Designing a minibinder against a phage protein from Enterobacterales

This site poses a mixed chemical problem. Small, mostly nonpolar side chains and exposed backbone lie among arginines and a lysine, so a binder has to cover a greasy surface while accommodating polar groups and positive charge. The target is a phage protein from Enterobacterales, possibly a single domain of it, and the binder is a helical protein of 74 residues.

Target sequence: MGEIKTKRESRRLSSTLIDTGLELVAKRSEIEGVSKDTAKRHAAAIRGVVHALGGTRSRVIKPGSWVALYARSDSTSTVISNMKFAAVIFEWAGCQQYEDSKFYSDIAIAIRTALAVRG

Starting binder sequence: SRLKRQALSFVRTQIKRGNLDVIVSYLQFIAEDNPESPTLRRVKKIADKIEKGDFSDEEKKAYLREVLKILEEL

Folding the sequences together gives this model.
């Protein structure tokens, strides 16, 4: 979907980022030959962490947001695992020639920074 | 409370490690997630000031030590 992806509604941004993340999972699966089961796990991870984080594009590129996410979770190991998978997808996307490649790279950096400061 | 304990522990640990920018965005997030808290609104004002300012690491640490005092009020 090539429709305008501006900051027109902050509350709806999380569902747009989920859709974008799922597209990235599918594209990575096609290009890199990722199994169907692995792609399903990556898709579930995107849904889980993006839905839980919510908010705006500025929130997802800030490492402290991701720290707050895993710090408040009752299932910290699940959230950490989902964050690792999300970082893989967005890091890969940041290396592609996409319009938003810098945004995806910034997300991956934020996630990995949050993971690094945990331990 | 759980939030108070987690915030104090995280902020203290990361000041010691020198990871000051991650503290700023963490404080902004928890304040936005708890808009009813006047304490966290005060914290966010300081975090925003650090983010927008051109402060040295020592100046940022001083502000963040003040944030620790405010977080005790949660």
């Amino acid at each position: 979907m090539g429709e305008i992806k501006t900051k027109r509604e902050s509350r709806r941004l999380s569902s747009t980022l989920i859709d974008t993340g799922l597209e990235l999972v599918a594209k990575r699966s096609e290009i890199e030959g990722v199994s169907k089961d692995t792609a399903k796990r990556h898709a579930a991870a995107i849904r889980g962490v993006v839905h839980a984080l919510g908010g705006t594009r500025s929130r997802v590129i800030k490492p402290g947001s991701w720290v707050a996410l895993y710090a408040r979770s009752d299932s910290t190991s699940t959230v950490i695992s989902n964050m690792k998978f999300a970082a893989v997808i967005f890091e890969w996307a940041g290396c592609q020639q996409y319009e938003d490649s810098k945004f995806y790279s910034d997300i991956a950096i934020a996630i990995r920074t949050a993971l690094a400061v945990r331990g | 409370s759980r939030l108070k304990r987690q915030a104090l522990s995280f902020v203290r640990t990361q000041i010691k490690r020198g990871n000051l920018d991650v503290i700023v965005s963490y404080l902004q997030f928890i304040a936005e997630d708890n808009p009813e808290s006047p304490t966290l609104r005060r914290v966010k004002k300081i975090a925003d000031k650090i983010e927008k300012g051109d402060f040295s690491d020592e100046e940022k640490k001083a502000y963040l030590r003040e944030v620790l005092k405010i977080l005790e009020e949660l």

All structures and outcomes here are predictions, with no measured affinities behind them. Each round makes a substitution in the parent sequence, the best design so far, and is compared with it.

What does F10Y do in the binder's first helix? Predicted affinity is lower. Phe10 rests against the target's Val67 and Val117, whereas the tyrosine variant cannot be placed reliably. The added hydroxyl may be a poor match for these nonpolar neighbors, and Phe10 stays.

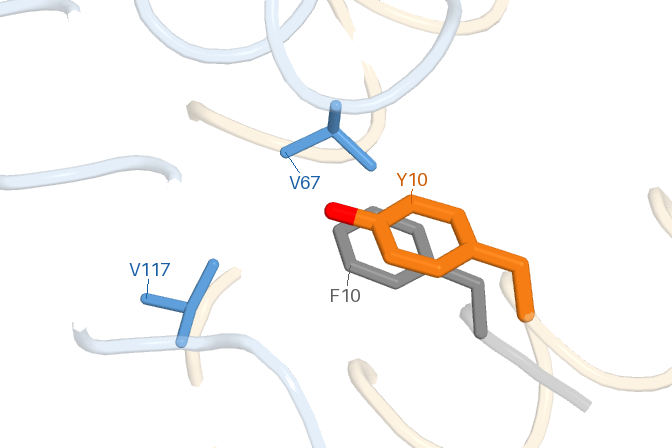
F10Y near the target's Val67 and Val117, with the old side chain in gray, the new one in orange and target residues in blue. Throughout, dashed lines are the polar contacts of just the one model drawn; a bond that most other predictions lack is treated as absent in the text.

How does I30V fare in the second helix? Predicted affinity is essentially unchanged. Isoleucine and valine both just graze the target's Ala68, so the missing carbon probably matters little. The parent sequence keeps Ile30.

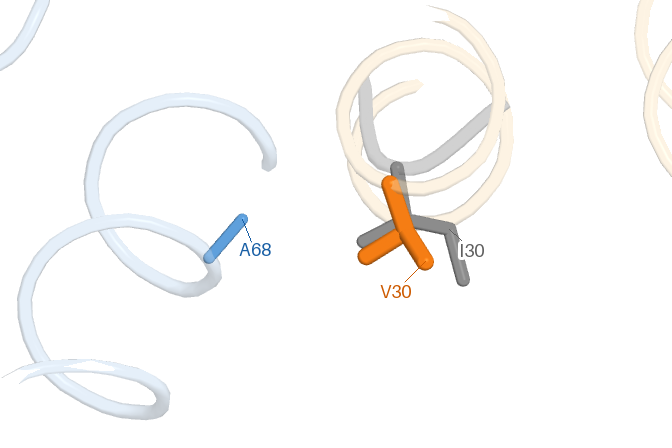
I30V beside the target's Ala68.

What happens with Q14M, in the first helix? It is predicted to destabilize the complex. Gln14 hydrogen-bonds to the backbone of the target's Val117, and the variant's position on the target is uncertain. Methionine has similar reach but no amide to donate that bond, a plausible reason for the loss. Gln14 remains.

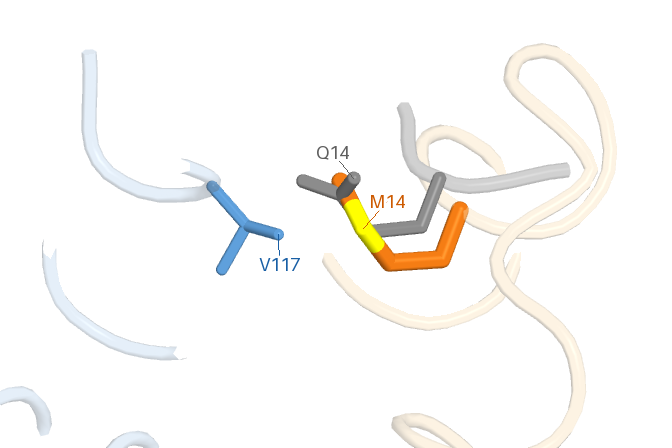
Q14M beside the target's Val117.

What comes of Q28E in the second helix? Predicted affinity is lower, and Gln28 stays. The glutamine hydrogen-bonds to the target's Lys62. Glutamate might seem a natural partner for lysine, but the variant has no dependable binding geometry, and the contacts leave the result unexplained.

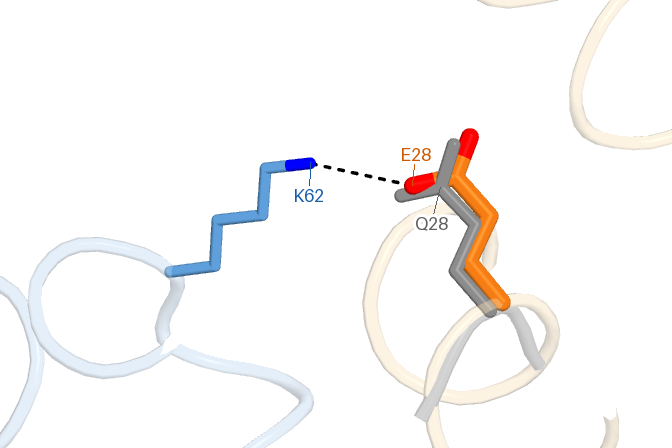
Q28E with the target's Lys62.

How does the first helix respond to Q6D? Predicted affinity is higher, and Asp6 enters the parent sequence. Gln6 hydrogen-bonds to the backbone of the target's Ala71. The shorter aspartate only brushes that residue, and the binder's Arg2 bonds to its backbone instead. Aspartate may help position Arg2, or its charge may suit the target's nearby Arg72.

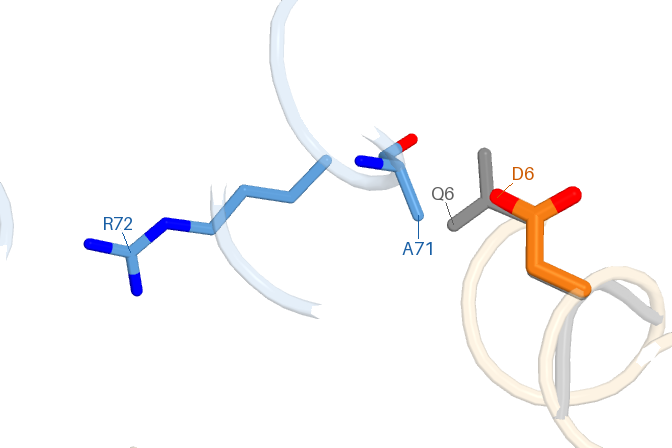
Q6D near the target's Ala71 and Arg72.

What is the effect of F29V in the second helix? It is predicted to stabilize the complex greatly, and Val29 is carried forward. Phe29 spreads over the target's Leu53, Arg59, Ser65, Ala68 and Arg72, while valine nestles against Gly64 and Ser65. The binder's Glu32 gains a salt bridge to the target's Lys62, although binder residues Arg2, Val22 and Ser25 lose contacts with Ser73, Pro63 and Lys62, respectively. A smaller side chain may let the helix seat better, even though it touches less of the target.

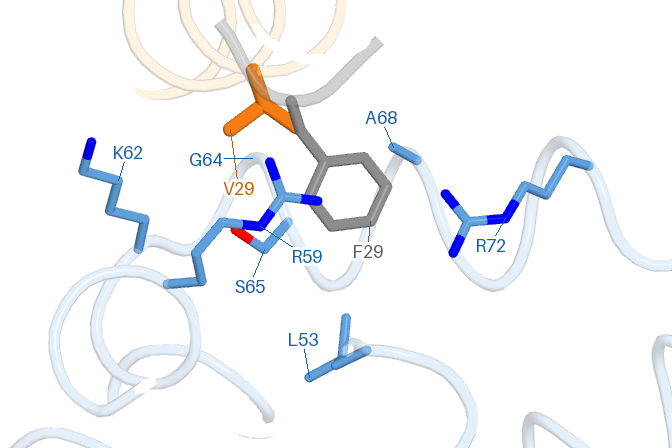
F29V with the target's Leu53, Arg59, Lys62, Gly64, Ser65, Ala68 and Arg72.

Where does D6M lead? Predicted affinity is lower, so Asp6 stays. Methionine lies more fully against the target's Ala71 than aspartate does, but the binder's Arg2 loses its contacts with Ala71 and Arg72, and its Glu32 loses the bridge to Lys62. The added nonpolar contact apparently does not repay those polar losses.

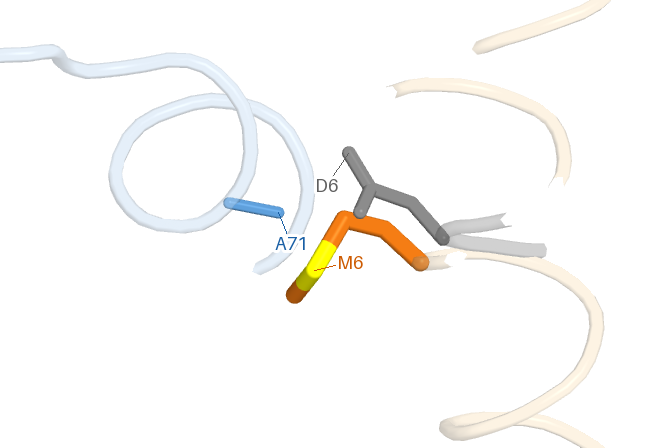
D6M beside the target's Ala71.

What about R17G, in the first helix? The substitution is predicted to destabilize the complex and is set aside. Arg17 hydrogen-bonds to the backbone of the target's Val117 and Gly119, while glycine makes no lasting contact. The binder's Arg2 also leaves the target's Arg72. Losing a long hydrogen-bond donor is the likely cost, and glycine may loosen the helix too.

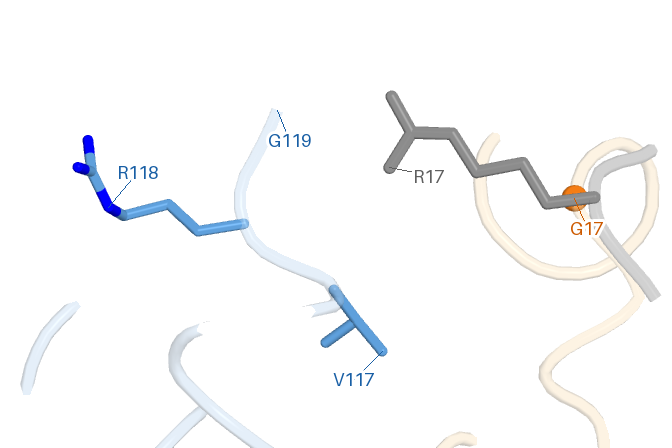
R17G near the target's Val117, Arg118 and Gly119.

How does D6S compare with the parent sequence? Its predicted affinity is lower, and aspartate is retained. Serine skims the target's Ala71 much as aspartate does, yet the binder's Arg2 loses its hold on Ala71 and Arg72, and its Arg17 no longer bonds to Gly119. Being small and polar seems insufficient here, which points to a role for the negative charge.

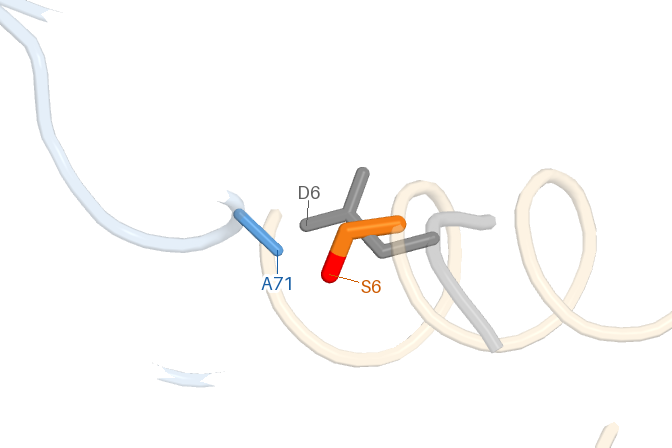
D6S beside the target's Ala71.

What follows from Y26W in the second helix? Predicted affinity is much lower, and Tyr26 stays. Tyrosine covers the target's Val67 and Ala68. Tryptophan also reaches Gly64, and the binder's Asp33 gains a salt bridge to the target's Arg72. However, the binder's Phe10 parts from Val117, and its Arg2 from Ala71 and Arg72. The larger ring may disturb how the neighboring helix sits.

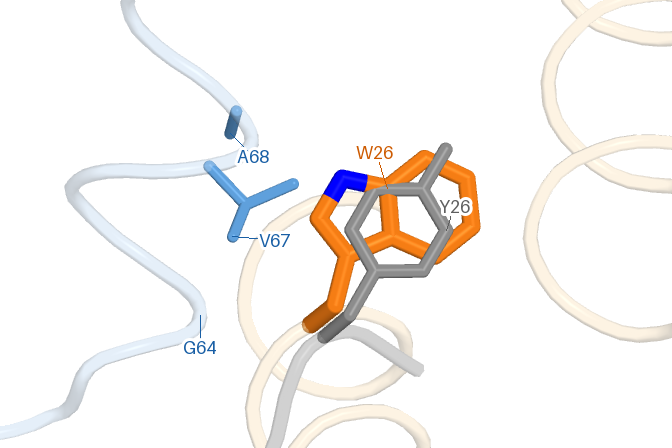
Y26W with the target's Gly64, Val67 and Ala68.

What does F10A change? It is predicted to destabilize the complex, so Phe10 is kept. Alanine has no persistent contact where the ring meets the target's Val67 and Val117. The binder's Asp6 picks up Arg72 and Ser73, but its Arg2 loses Ala71 and Arg72, and its Arg17 loses Gly119. Together with the tyrosine result, this suggests a need for a large, wholly nonpolar side chain.

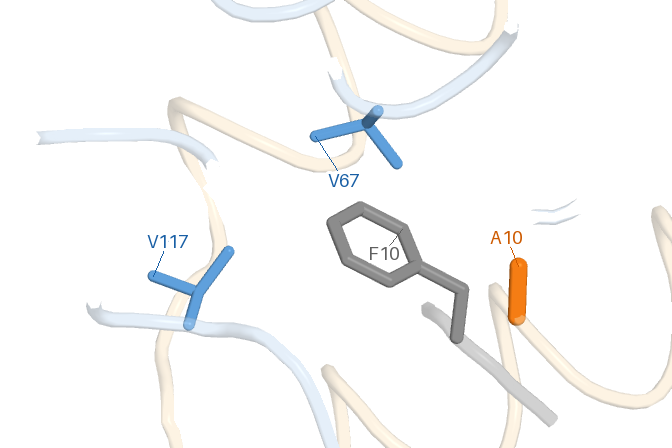
F10A near the target's Val67 and Val117.

How does the second helix take S25M? Predicted affinity is far lower, and Ser25 remains. Serine hydrogen-bonds to the backbone of the target's Gly64, while the methionine variant yields no trustworthy arrangement. Methionine both removes the hydroxyl and adds bulk, so this round cannot separate the two effects.

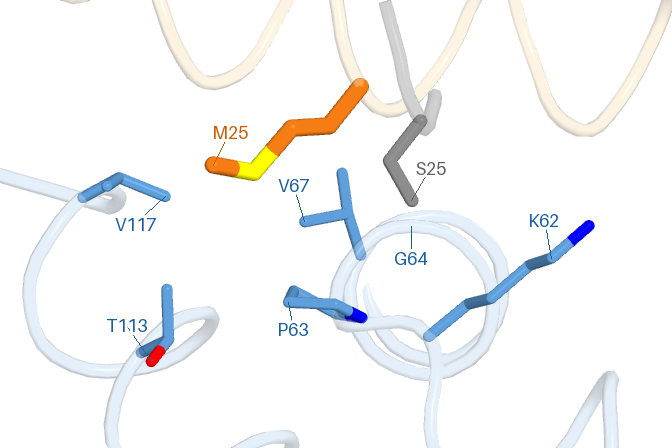
S25M with the target's Lys62, Pro63, Gly64, Val67, Thr113 and Val117.

And what of S25A? It is predicted to destabilize the complex severely and is not adopted. Its placement on the target is also in doubt. Alanine is serine without the hydroxyl, so crowding is an unlikely cause, and the missing bond to the target's Gly64 is the simplest explanation.

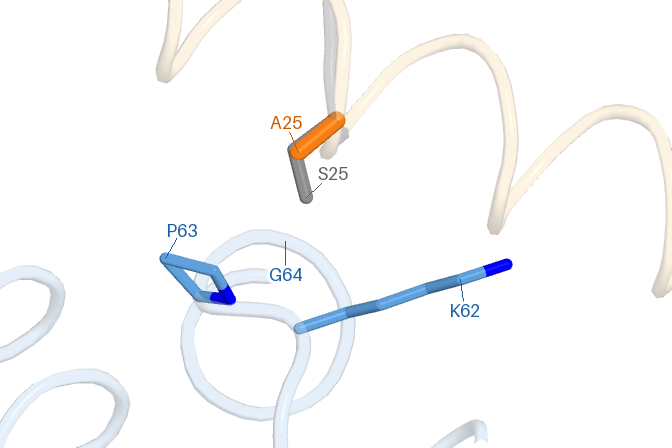
S25A, laid onto the earlier design's pose, near the target's Lys62, Pro63 and Gly64.

What does D6L bring? Predicted affinity is lower, leaving Asp6 in place. Leucine presses on the target's Ala71, which aspartate hardly meets, but the binder's Arg2 loses its bond to Ala71 and its Glu32 the bridge to Lys62. As with methionine, more nonpolar contact seems a poor trade for the carboxylate.

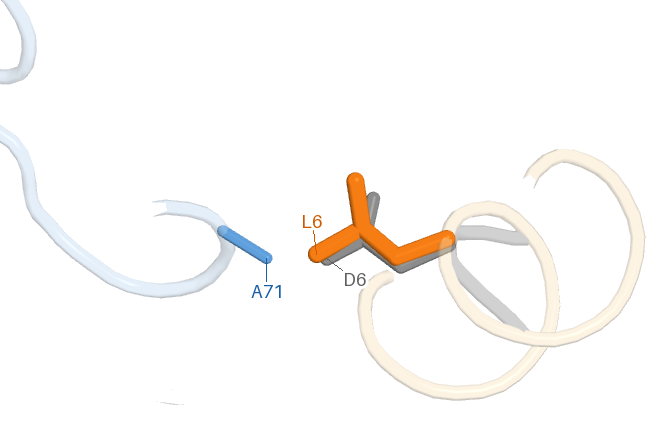
D6L beside the target's Ala71.

What happens with N19P, in the loop between the first two helices? It is predicted to destabilize the complex, and Asn19 stays. Both residues lean on the target's Val117, and in the variant the binder's Gln14 does too. However, the binder's Arg2 loses Ala71 and Arg72, and its Arg17 loses Gly119. Proline's rigid backbone may shift the preceding helix.

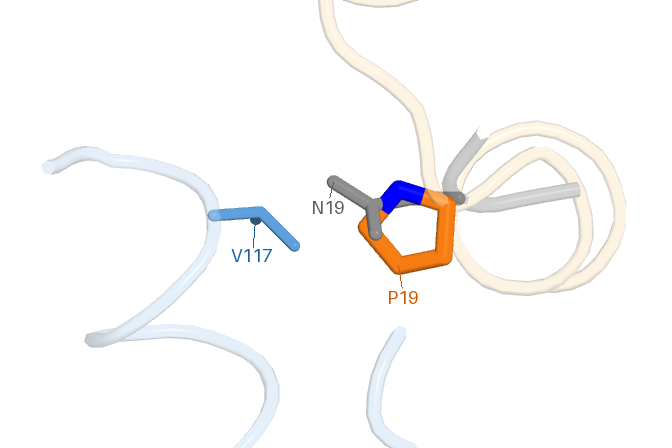
N19P beside the target's Val117.

How does R2N fare at the binder's amino terminus? Predicted affinity is higher, and Asn2 joins the parent sequence. Arg2 bonds to the backbone of the target's Ala71, lies against Arg72 and forms a salt bridge with Asp74, whereas asparagine merely grazes Ser73. The binder's Asp6 now rests on Arg72 and bonds to the backbone of Ser73, while its Arg17 loses Gly119. Removing a positive charge beside Arg72 may favor this arrangement. Arg2's contacts are evidently dispensable, so their loss alone may not explain the earlier declines.

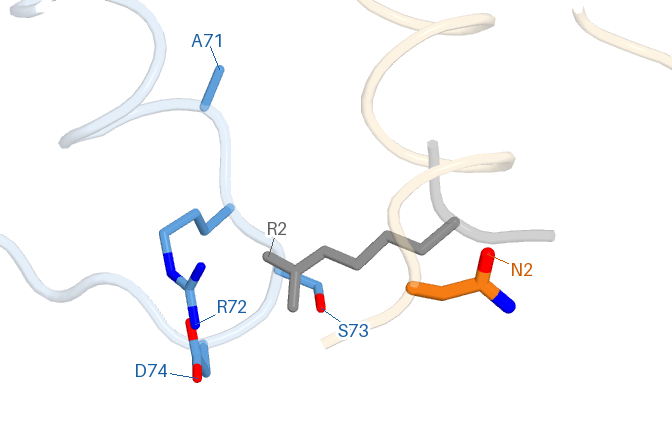
R2N with the target's Ala71, Arg72, Ser73 and Asp74.

What is the result of Y26R? Predicted affinity is much lower, so tyrosine is retained. Tyr26 lies on the target's Val67 and Ala68, and the arginine variant has no well-defined position. A flexible, charged side chain probably suits this nonpolar patch poorly. With the tryptophan result, it suggests that both size and chemistry matter.

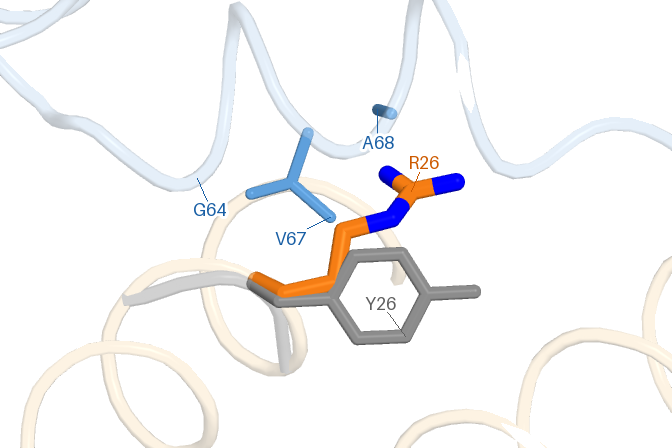
Y26R, laid onto the earlier design's pose, near the target's Gly64, Val67 and Ala68.

Where does S25G leave the design? It is predicted to destabilize the complex greatly, and Ser25 stays. Glycine scarcely meets the target's Gly64, to which serine hydrogen-bonds. The binder's Phe10 trades Val117 for Ala71, its Tyr26 leaves Val67 and its Val29 leaves Gly64, while its Asp6 and Val22 gain contacts with Ser73 and Val67, respectively. Methionine, alanine and glycine all lack the hydroxyl, which probably holds the helix in register.

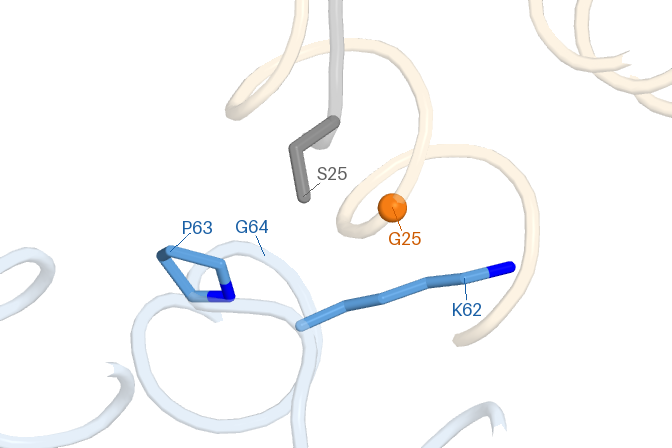
S25G near the target's Lys62, Pro63 and Gly64.

What does R17A do? Predicted affinity is lower, and Arg17 is kept. Arginine bonds to the backbone of the target's Val117, while alanine finds no stable contact. Alanine favors helices, so this result and the glycine one together implicate the missing side chain more than backbone flexibility.

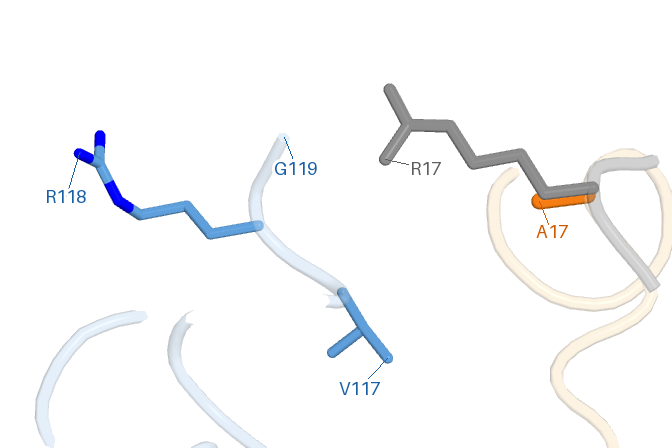
R17A near the target's Val117, Arg118 and Gly119.

The best design overall carries R2N+Q6D+F29V. Its predicted affinity is much higher than that of the starting binder, and its interface is modelled with confidence.

Final binder sequence: SNLKRDALSFVRTQIKRGNLDVIVSYLQVIAEDNPESPTLRRVKKIADKIEKGDFSDEEKKAYLREVLKILEEL

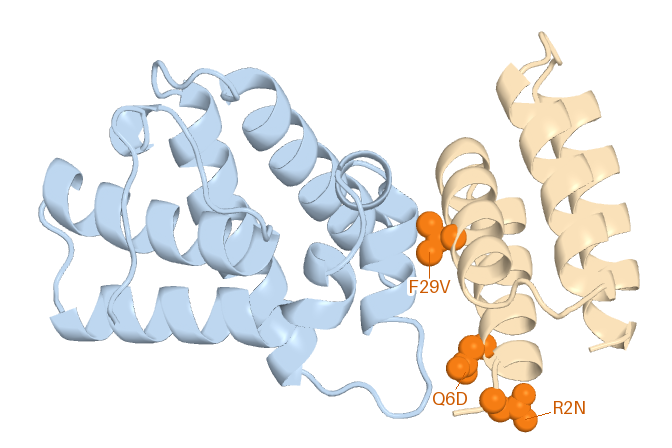
The whole final complex, with the target in pale blue, the binder in pale orange and the side chains that differ from the start as orange spheres.

What, then, does this target want from a binder? The predictions favor a closely fitted nonpolar center, with the binder's Phe10 on the target's Val67 and Val117, Tyr26 on Val67 and Ala68, and a compact Val29 on Gly64 and Ser65. They also favor side chains that hydrogen-bond to the target's backbone, above all the binder's Ser25 to Gly64, along with Gln14 and Arg17 to Val117.

At the edges, the predictions favor the binder's Asp6 beside the target's Arg72 and Ser73, neutral asparagine over arginine at binder position 2, and glutamine over glutamate at 28. The binder's Glu32 pairs with the target's Arg59 and Lys62, and its Asp33 with Arg59, though neither acid is tested by substitution.

The predictions weigh most heavily against removing the hydroxyl at binder position 25, placing tryptophan or arginine at 26, or keeping phenylalanine at 29. They also disfavor tyrosine or alanine at 10, methionine at 14, a truncated side chain at 17, proline at 19, and serine or nonpolar residues at 6. Throughout, a side chain that touches more of the target is not necessarily the one predicted to bind better.